Antibody Fv variants against zebrafish Ly6/PLAUR domain-containing protein 6

The site on zebrafish Ly6/PLAUR domain-containing protein 6 posed a problem of mixed chemistry. It consisted mostly of loops, where prolines and aromatic rings lay among charged side chains and exposed backbone, so a binder had to cover nonpolar surface while accommodating polar groups. All structures and mutation outcomes here were computed, and none was measured.

Target sequence: VQSRDFTEKDIIFLHPSTTPYPGGFKCFTCEDAPDNYECNRWAPDLYCPRESRYCYTHHKMSWDGNTVSVTKRCVPLEDCLQTGCSDIDHEGNRVCTACCEGNICNLPLPRNETDAIFSTTSPINRS

Starting Fv: VH: QVQLQESGPGLVKPSQTLSLTCSFSGFSLDDEDIRVGWIRQPSGKGLEWLAYIKYDDRKVYNPSLKSRLTISKDTSKNQVSLKITSVTAADTAVYFCARAYNNNADYWGQGTLVTVSS VL: DIQMTQSTSSLSASVGDRVTITCRASQRIYGYLAWYQQKPGKAVKLLIYYADILQSGVPSRFSGSGSGTDYTLTISSLQQEDFATYFCQQVLYYRLTFGQGTKLEIK

Here is the predicted structure of the unmutated complex.
């Protein structure tokens, strides 16, 4: 039994005085995590580099819908131009990719074409 | 105003445990964006990070050394400690304590030389 | 692991020169790169973080640039105090790796 994913209730407060540049924000980050819990396990503590305006999620699933790997990071626009889902073999294994704009917006995993999208809504800052 | 200072034994015999302490001032390890950790530099060689620790006691270790490393903190004393077990001559290095913000080590101590020799 | 390569281990230059030090990552690091200055007997200084953001208190003659896998540190007009060894570091995820260093010698 896996632990629950982190939620917006676990959100880390952003202080304007610690932001490395005006409008700086954070994304969840991980490389090849086995599930969303392990990916989001650590509160986001890294601001995005200036040119990376979006939060990115790459979700690899097996044919039966189980999560195989999760990768999240800050990315520039060009990495968000082909969001959606695609099959990676004949077995039905597939990858869904999503991008979003906003502080820590990439908490959930994209699982289908409905949520594997590029969302550009502005973030809501809480101070 | 931010300062970090390492203290250590100077000389350690092979197979023993190396213990290091970092005392810092000008900040506290209760900020969620701050990490304190250890980096070493063998003579004439590059820098190698070892471990860091966060306010909530979460720890990250260099995977190649993880089985030999233990990092800990004492928030009330503004101290972070590192132990390296079963040392060999390969562990001879200058050991640095550093504060990191966004994984960028923005303040470093002066370093302390540790020599592993019989 | 992401390997960081500084292909030049030593570089000689004169005061007033424009100096460029390069760093290459074994895979894309999306701007998660820091530059440090190390002088004997002194604490290591952070110069540049996130590829191009100047650390507070660092002279404006230092600048960083790059993207993808290729990054550079530039000193626009070399000063006597800039004699040092310069290291890059990738700070993408939690697996932190440094370049081998480039020693800058003043002629």
């Amino acid at each position: 039994v896996q632990s629950r994913d982190f939620t917006e209730k676990d959100i880390i407060f952003l202080h304007p005085s610690t932001t490395p540049y005006p409008g700086g924000f954070k994304c969840f980050t991980c490389e090849d995590a086995p599930d969303n819990y392990e990916c989001n396990r650590w509160a986001p503590d890294l601001y995005c580099p200036r040119e990376s305006r979006y939060c990115y999620t790459h979700h690899k699933m097996s044919w039966d819908g189980n999560t195989v790997s999760v990768t999240k990071r800050c990315v520039p626009l060009e990495d968000c131009l082909q969001t959606g889902c695609s099959d990676i073999d004949h077995e039905g294994n597939r990858v869904c990719t999503a991008c979003c704009e906003g502080n820590i917006c990439n908490l959930p995993l994209p699982r289908n074409e409905t949520d594997a999208i590029f969302s550009t809504t502005s973030p809501i800052n809480r101070s | 105003q931010v300062q970090l200072q390492e203290s250590g034994p100077g000389l350690v015999k092979p197979s023993q445990t190396l213990s290091l302490t970092c005392s810092f001032s000008g900040f506290s390890l209760d900020d969620e964006d701050i990490r304190v950790g250890w980096i070493r530099q063998p003579s004439g060689k590059g820098l190698e990070w070892l471990a860091y620790i966060k306010y909530d006691d979460r720890k990250v270790y260099n995977p190649s050394l993880k089985s030999r490393l233990t990092i800990s903190k004492d928030t009330s004393k503004n101290q972070v400690s590192l132990k390296i077990t079963s040392v060999t001559a390969a562990d001879t290095a200058v050991y640095f304590c550093a504060r990191a913000y966004n994984n960028n080590a923005d303040y470093w101590g002066q370093g302390t030389l540790v020599t592993v020799s019989s | 692991d992401i390997q960081m390569t500084q292909s030049t281990s030593s570089l000689s230059a004169s005061v007033g020169d424009r100096v460029t030090i390069t760093c290459r990552a074994s895979q894309r690091i999306y701007g998660y790169l820091a530059w440090y200055q190390q002088k004997p007997g002194k604490a290591v200084k952070l110069l540049i973080y996130y590829a191009d953001i100047l650390q507070s208190g660092v002279p404006s003659r230092f600048s960083g640039s790059g993207s993808g896998t290729d990054y550079t540190l530039t000193i626009s007009s070399l000063q006597q105090e800039d004699f040092a060894t310069y290291f890059c570091q990738q700070v993408l995820y939690y697996r932190l790796t440094f370049g081998q260093g480039t020693k800058l010698e003043i002629k």

HC and LC mark the binder's heavy and light chains, and residues without a prefix belong to the target. Numbering runs sequentially along each chain and follows no antibody scheme.

In the starting model, LC Y32, LC Y50, HC N102 and HC N103 gathered around the loop from L46 to P49. Salt bridges joined HC D33 to K26, HC R35 and HC K54 to D45, LC R28 to D79, and LC D52 to R50.

Trial 1, LC L96Y, was worth a look because it improved predicted binding. Neither side chain at this CDR-L3 position kept in contact with the target, although HC E32 gained a salt bridge with K26. The larger ring may have acted indirectly, by settling the binder's loops. The mutation was carried forward.

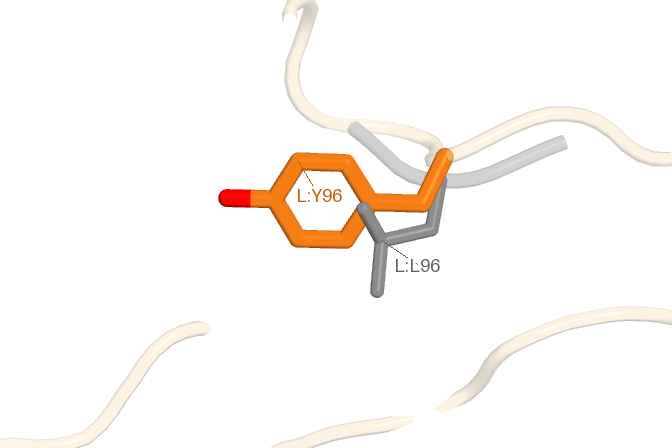
LC L96Y is shown with the old side chain gray and the new one orange, with no target residue (blue in close-ups) near enough to draw. Only one of the repeated predictions is pictured each time, with dashes for its possible hydrogen bonds; only those that persist from model to model count as bonds in the text.

In trial 2, the prediction for HC N102L + LC I53P was, in short, far worse. HC N102 in CDR-H3 had touched L46 and Y47 and hydrogen-bonded to the Y47 backbone, while LC I53 in CDR-L2 had rested on P20 and Y21. The variant could not be placed reliably on the target. Leucine lacks a polar side chain and proline restricts the backbone, but this trial could not separate their effects. Both were dropped.

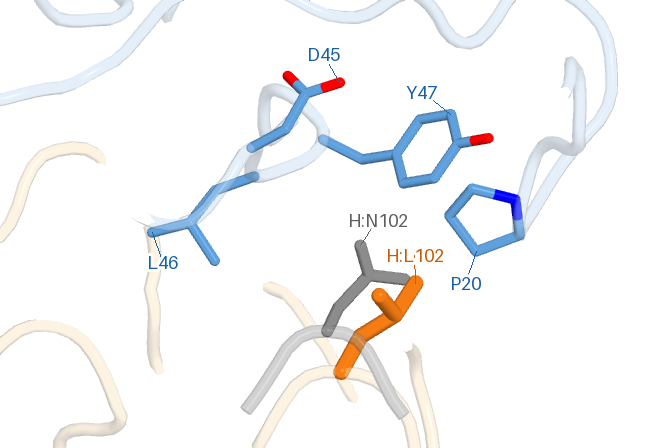
HC N102L is shown with P20, D45, L46 and Y47.

With HC N102Q + HC N103G, in trial 3, the target was predicted to be held far more weakly. Both asparagines had touched L46, and again no trustworthy complex emerged from which to read new contacts. Lengthening one side chain while removing its neighbour may have unsettled CDR-H3 in this background. The pair was set aside.

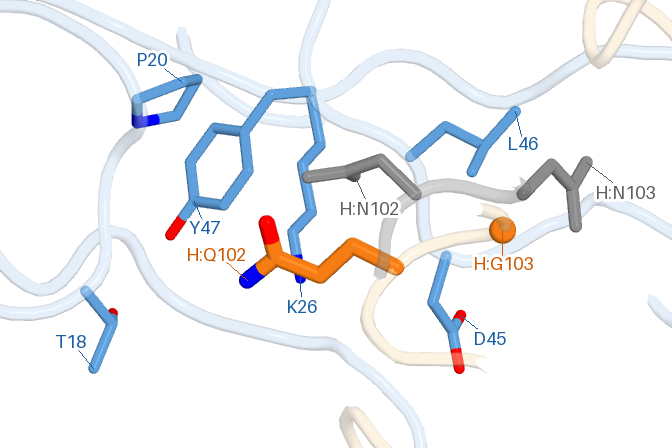
HC N102Q + HC N103G is shown with T18, P20, K26, D45, L46 and Y47.

Trial 4 modeled HC N102L alone, and it appeared to leave binding about the same. Leucine stayed against Y47 but gave up L46 and the backbone hydrogen bond, while HC D56 picked up S3 and W42. It was not kept. Its harmlessness suggested that the loss in trial 2 came from LC I53P, alone or in combination.

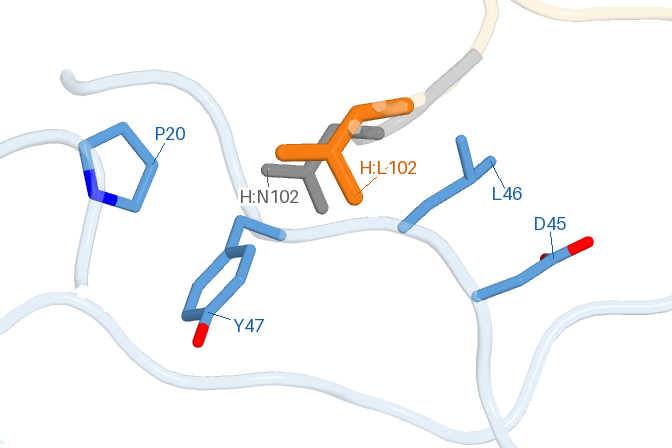
HC N102L appears beside P20, D45, L46 and Y47.

Trial 5, HC N102Q, merited a look because it slightly improved predicted binding. Glutamine retained the asparagine's contacts with L46 and Y47 and added a hydrogen bond to the D45 backbone, plausibly because its amide reached further. LC Y32 also gained a bond to the Y47 backbone, while HC N103 slipped off L46. This became the best design so far.

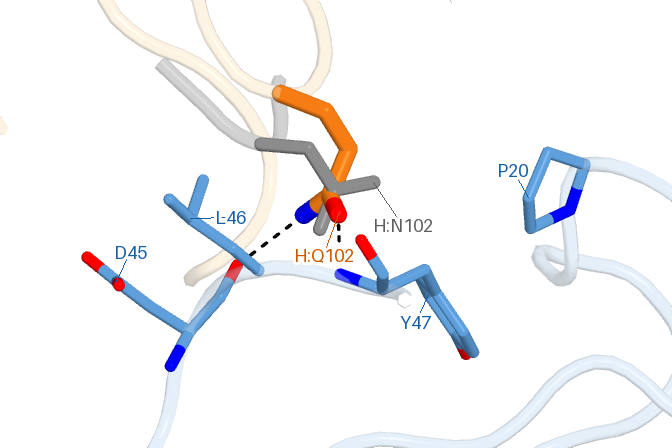
HC N102Q is shown with P20, D45, L46 and Y47.

In a word, the prediction for HC I34V + LC Y93F in trial 6 was worse. HC position 34, in CDR-H1, had no lasting target contact before or after. In CDR-L3, the tyrosine had only grazed the target, whereas phenylalanine lay against T29, C30 and E31. LC Y32 lost its bond to the Y47 backbone, which may have outweighed the new packing. Neither mutation could be blamed alone, and neither was kept.

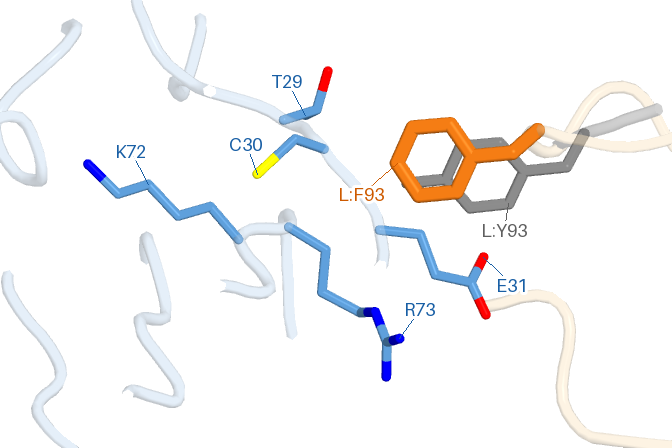
LC Y93F is shown with T29, C30, E31, K72 and R73.

With LC Y94K, in trial 7, the target was expected to be held more tightly. This CDR-L3 tyrosine had only brushed E31, and lysine found no steady partner, so the contacts did not explain the gain. A positive charge near acidic E31 may have helped at a distance. The mutation joined the best design so far.

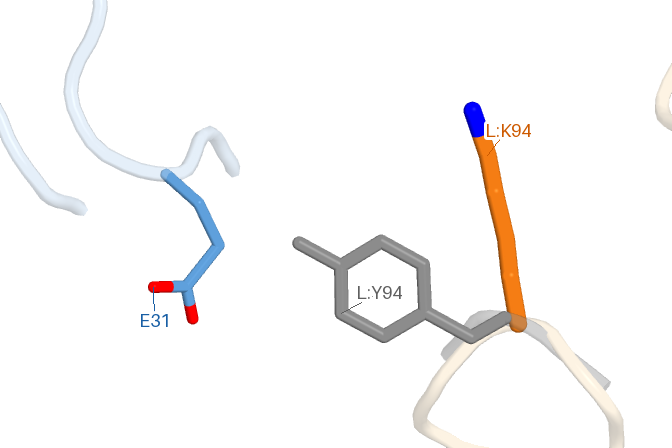
LC Y94K is shown with E31.

Trial 8 modeled HC D57M, which appeared to leave binding unaffected. Neither aspartate nor methionine engaged the target from this CDR-H2 position. New contacts elsewhere, including HC D31 with H15 and HC Y101 with T18, brought no clear benefit, and aspartate stayed.

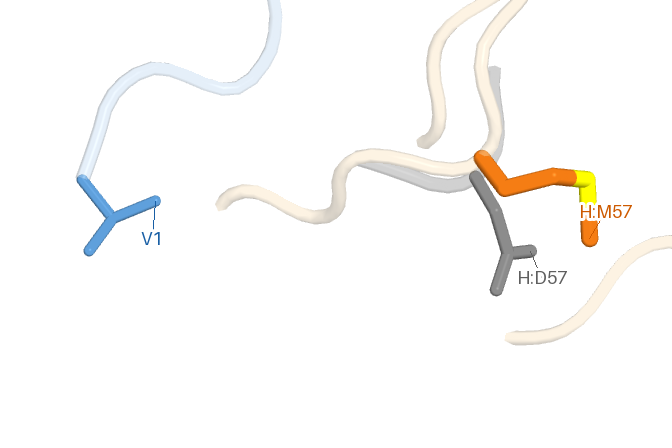
HC D57M is shown with V1.

Trial 9, HC Q102I, was worth a look because it greatly impaired predicted binding. Isoleucine lay against P20 and Y47 but could not make glutamine's hydrogen bonds to the D45 and Y47 backbone, and LC Y32 lost its own bond to Y47. Since leucine had been tolerated here, lost polarity seemed an incomplete explanation. Isoleucine branches next to the backbone, which may have suited this loop poorly. Glutamine stayed.

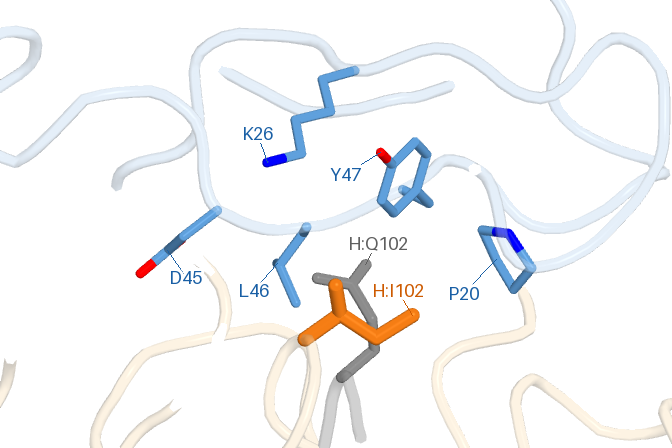
HC Q102I is shown with P20, K26, D45, L46 and Y47.

Summed up in a word, the prediction for LC I53W in trial 10 was neutral. Isoleucine had covered P20 and Y21, and the larger tryptophan covered Y21, P22 and R50. LC Y49 gained a hydrogen bond to the P20 backbone as LC Y50 lost its bond to Y47, suggesting an even trade. The mutation was not kept.

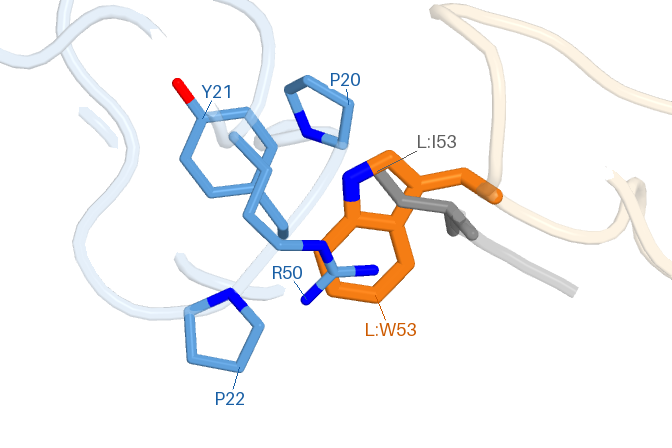
LC I53W is shown with P20, Y21, P22 and R50.

With HC E32F + LC R28N, in trial 11, the target was predicted to be held more weakly. In CDR-H1, phenylalanine exchanged a salt bridge with K26 for packing against D10, L14 and H15 and a backbone hydrogen bond to H15. In CDR-L1, asparagine gave up arginine's salt bridges with E78 and D79 and scarcely reached E51. Lost charge pairing was a likely cause, though neither mutation was tested alone. Both were dropped.

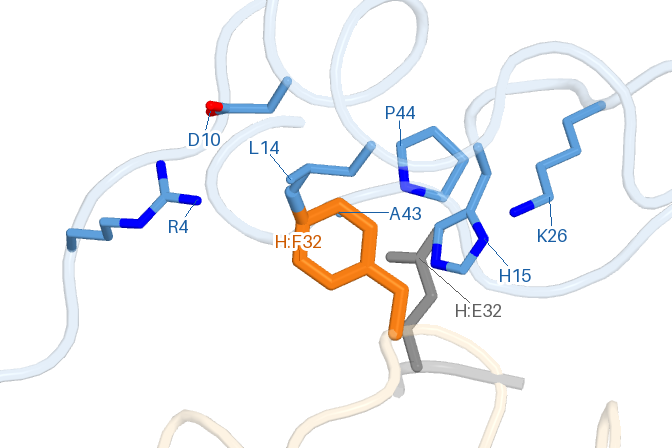
HC E32F is shown with target residues including D10, L14, H15 and K26.

Trial 12 modeled HC N103G + LC Y93S, and the pair appeared to enhance binding. Glycine, like the asparagine before it, only skimmed the target near L46, and serine lost a hydrogen bond that the tyrosine had by then formed with R73. LC K94 settled against W42, but HC Q102 lost its backbone hydrogen bonds and its contact with L46. These contacts did not readily explain the gain, though smaller side chains may have eased the fit. Both mutations were carried forward. HC Q102 and HC G103 had fared badly together in trial 3, so their effect seemed to depend on the accompanying CDR-L3.

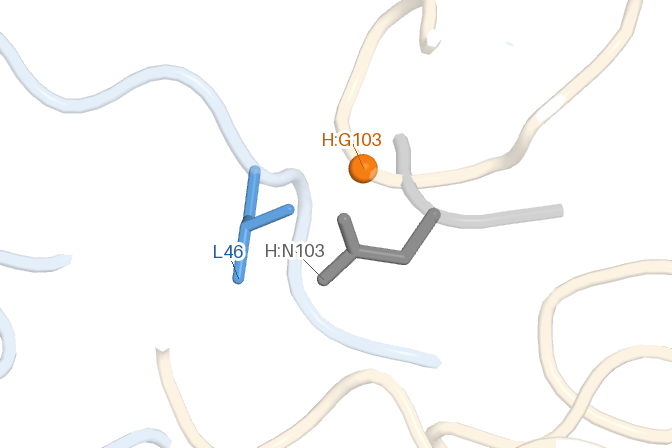
HC N103G is shown with L46.

Trial 13, LC L92H, deserved a look because it did not move predicted binding. Leucine at this CDR-L3 position had no regular partner, whereas histidine hydrogen-bonded to E31. LC Y30 meanwhile came away from V75 and P76, perhaps cancelling the benefit. Leucine stayed.

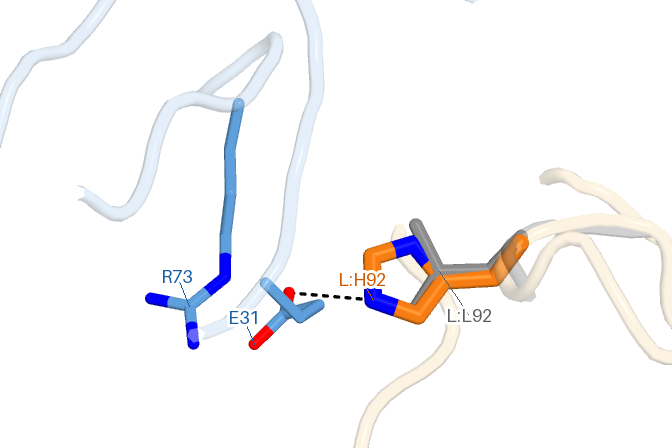
LC L92H is shown with E31 and R73.

The one-word prediction for HC R35L + LC V91I in trial 14 was neutral. In CDR-H1, leucine traded arginine's salt bridge with D45 for contact with W42, while in CDR-L3 isoleucine grazed L46 as valine had. HC K54 also lost its bridge to D45 and bonded to the backbone of W42 and A43, which may have compensated. Neither mutation was kept.

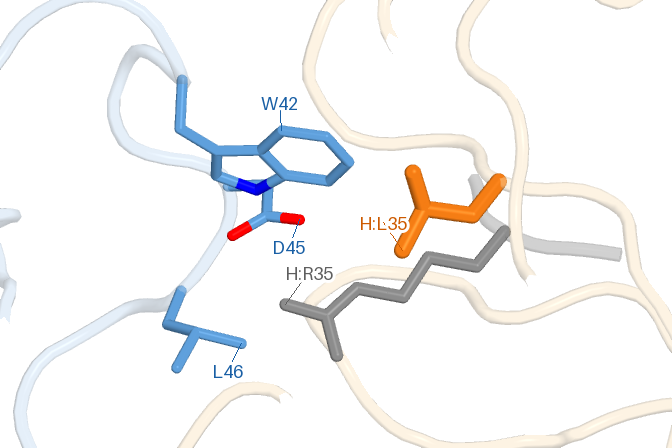
HC R35L is shown with W42, D45 and L46.

With HC R35G, in trial 15, the target was expected to be held about equally tightly. Glycine removed the salt bridge to D45 and offered no contact of its own, while HC K54 moved against D45 and bonded to the A43 backbone. The arginine therefore seemed dispensable, at least with that lysine nearby. The best design so far was unchanged.

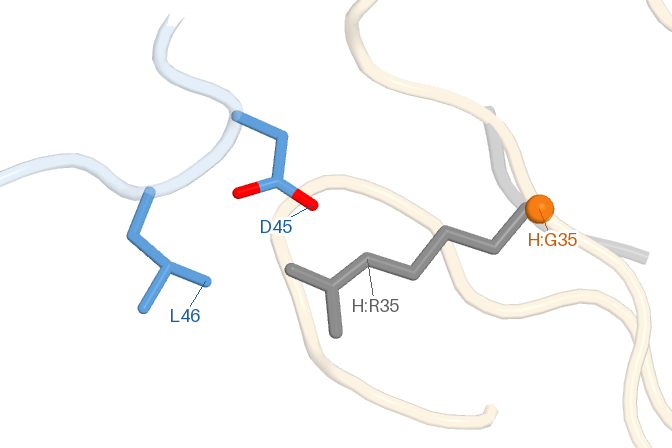
HC R35G is shown with D45 and L46.

Trial 16 modeled LC R95H, and it appeared to leave binding unaffected. Neither residue held on to the target from this CDR-L3 position, and shifts elsewhere, including a salt bridge from LC R28 to E78, made no evident difference. It was not kept.

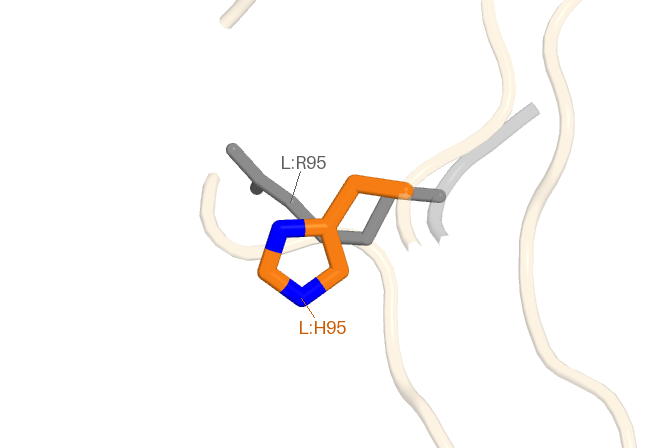
LC R95H is shown with no target residue near enough to draw.

The best design overall came from trial 12 and carried HC N102Q + HC N103G + LC Y93S + LC Y94K + LC L96Y. It was predicted to bind far better than the start, with a confidently modeled interface.

Final Fv: VH: QVQLQESGPGLVKPSQTLSLTCSFSGFSLDDEDIRVGWIRQPSGKGLEWLAYIKYDDRKVYNPSLKSRLTISKDTSKNQVSLKITSVTAADTAVYFCARAYQGNADYWGQGTLVTVSS VL: DIQMTQSTSSLSASVGDRVTITCRASQRIYGYLAWYQQKPGKAVKLLIYYADILQSGVPSRFSGSGSGTDYTLTISSLQQEDFATYFCQQVLSKRYTFGQGTKLEIK

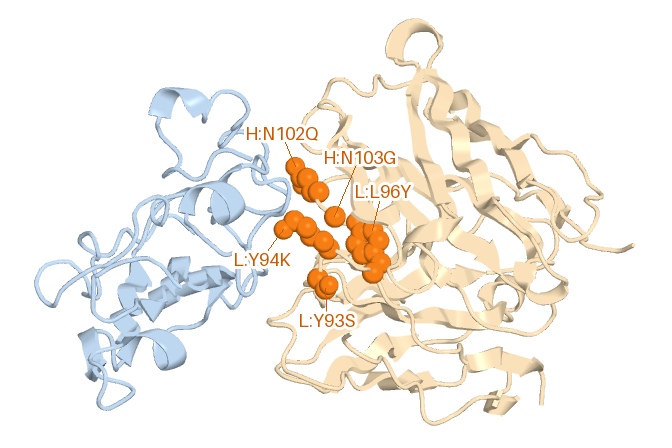
The final complex is shown with the target pale blue, the binder pale orange and the side chains that differ from the start as orange spheres.

Taken together, the predictions favored a binder that covered the target's loops with aromatic rings and reached their backbone with polar groups. LC Y32 and LC Y50 lay over the L46 to P49 loop and bonded to the Y47 backbone, flanked by LC Y49 on P20 and LC Y30 on R73, V75 and P76. HC Y52, HC K54, HC R58 and HC V60 surrounded W42. These positions were never mutated, so their importance was inferred from structure alone. Complementary charges completed the interface, with HC D33 at K26, HC K54 at D45, LC D52 at R50 and LC R28 at D79, although HC R35 was replaceable.

Among the mutations, the predictions favored tyrosine at LC 96, lysine at LC 94, glutamine by a slight margin at HC 102, and small residues at HC 103 and LC 93 together. They disfavored isoleucine at HC 102, probably proline at LC 53, the HC I34V + LC Y93F pair, and removing the charges of HC E32 and LC R28 at once. HC N102Q + HC N103G was favored only alongside LC Y93S + LC Y94K. Extra nonpolar contact was not by itself a reliable route to better predicted binding.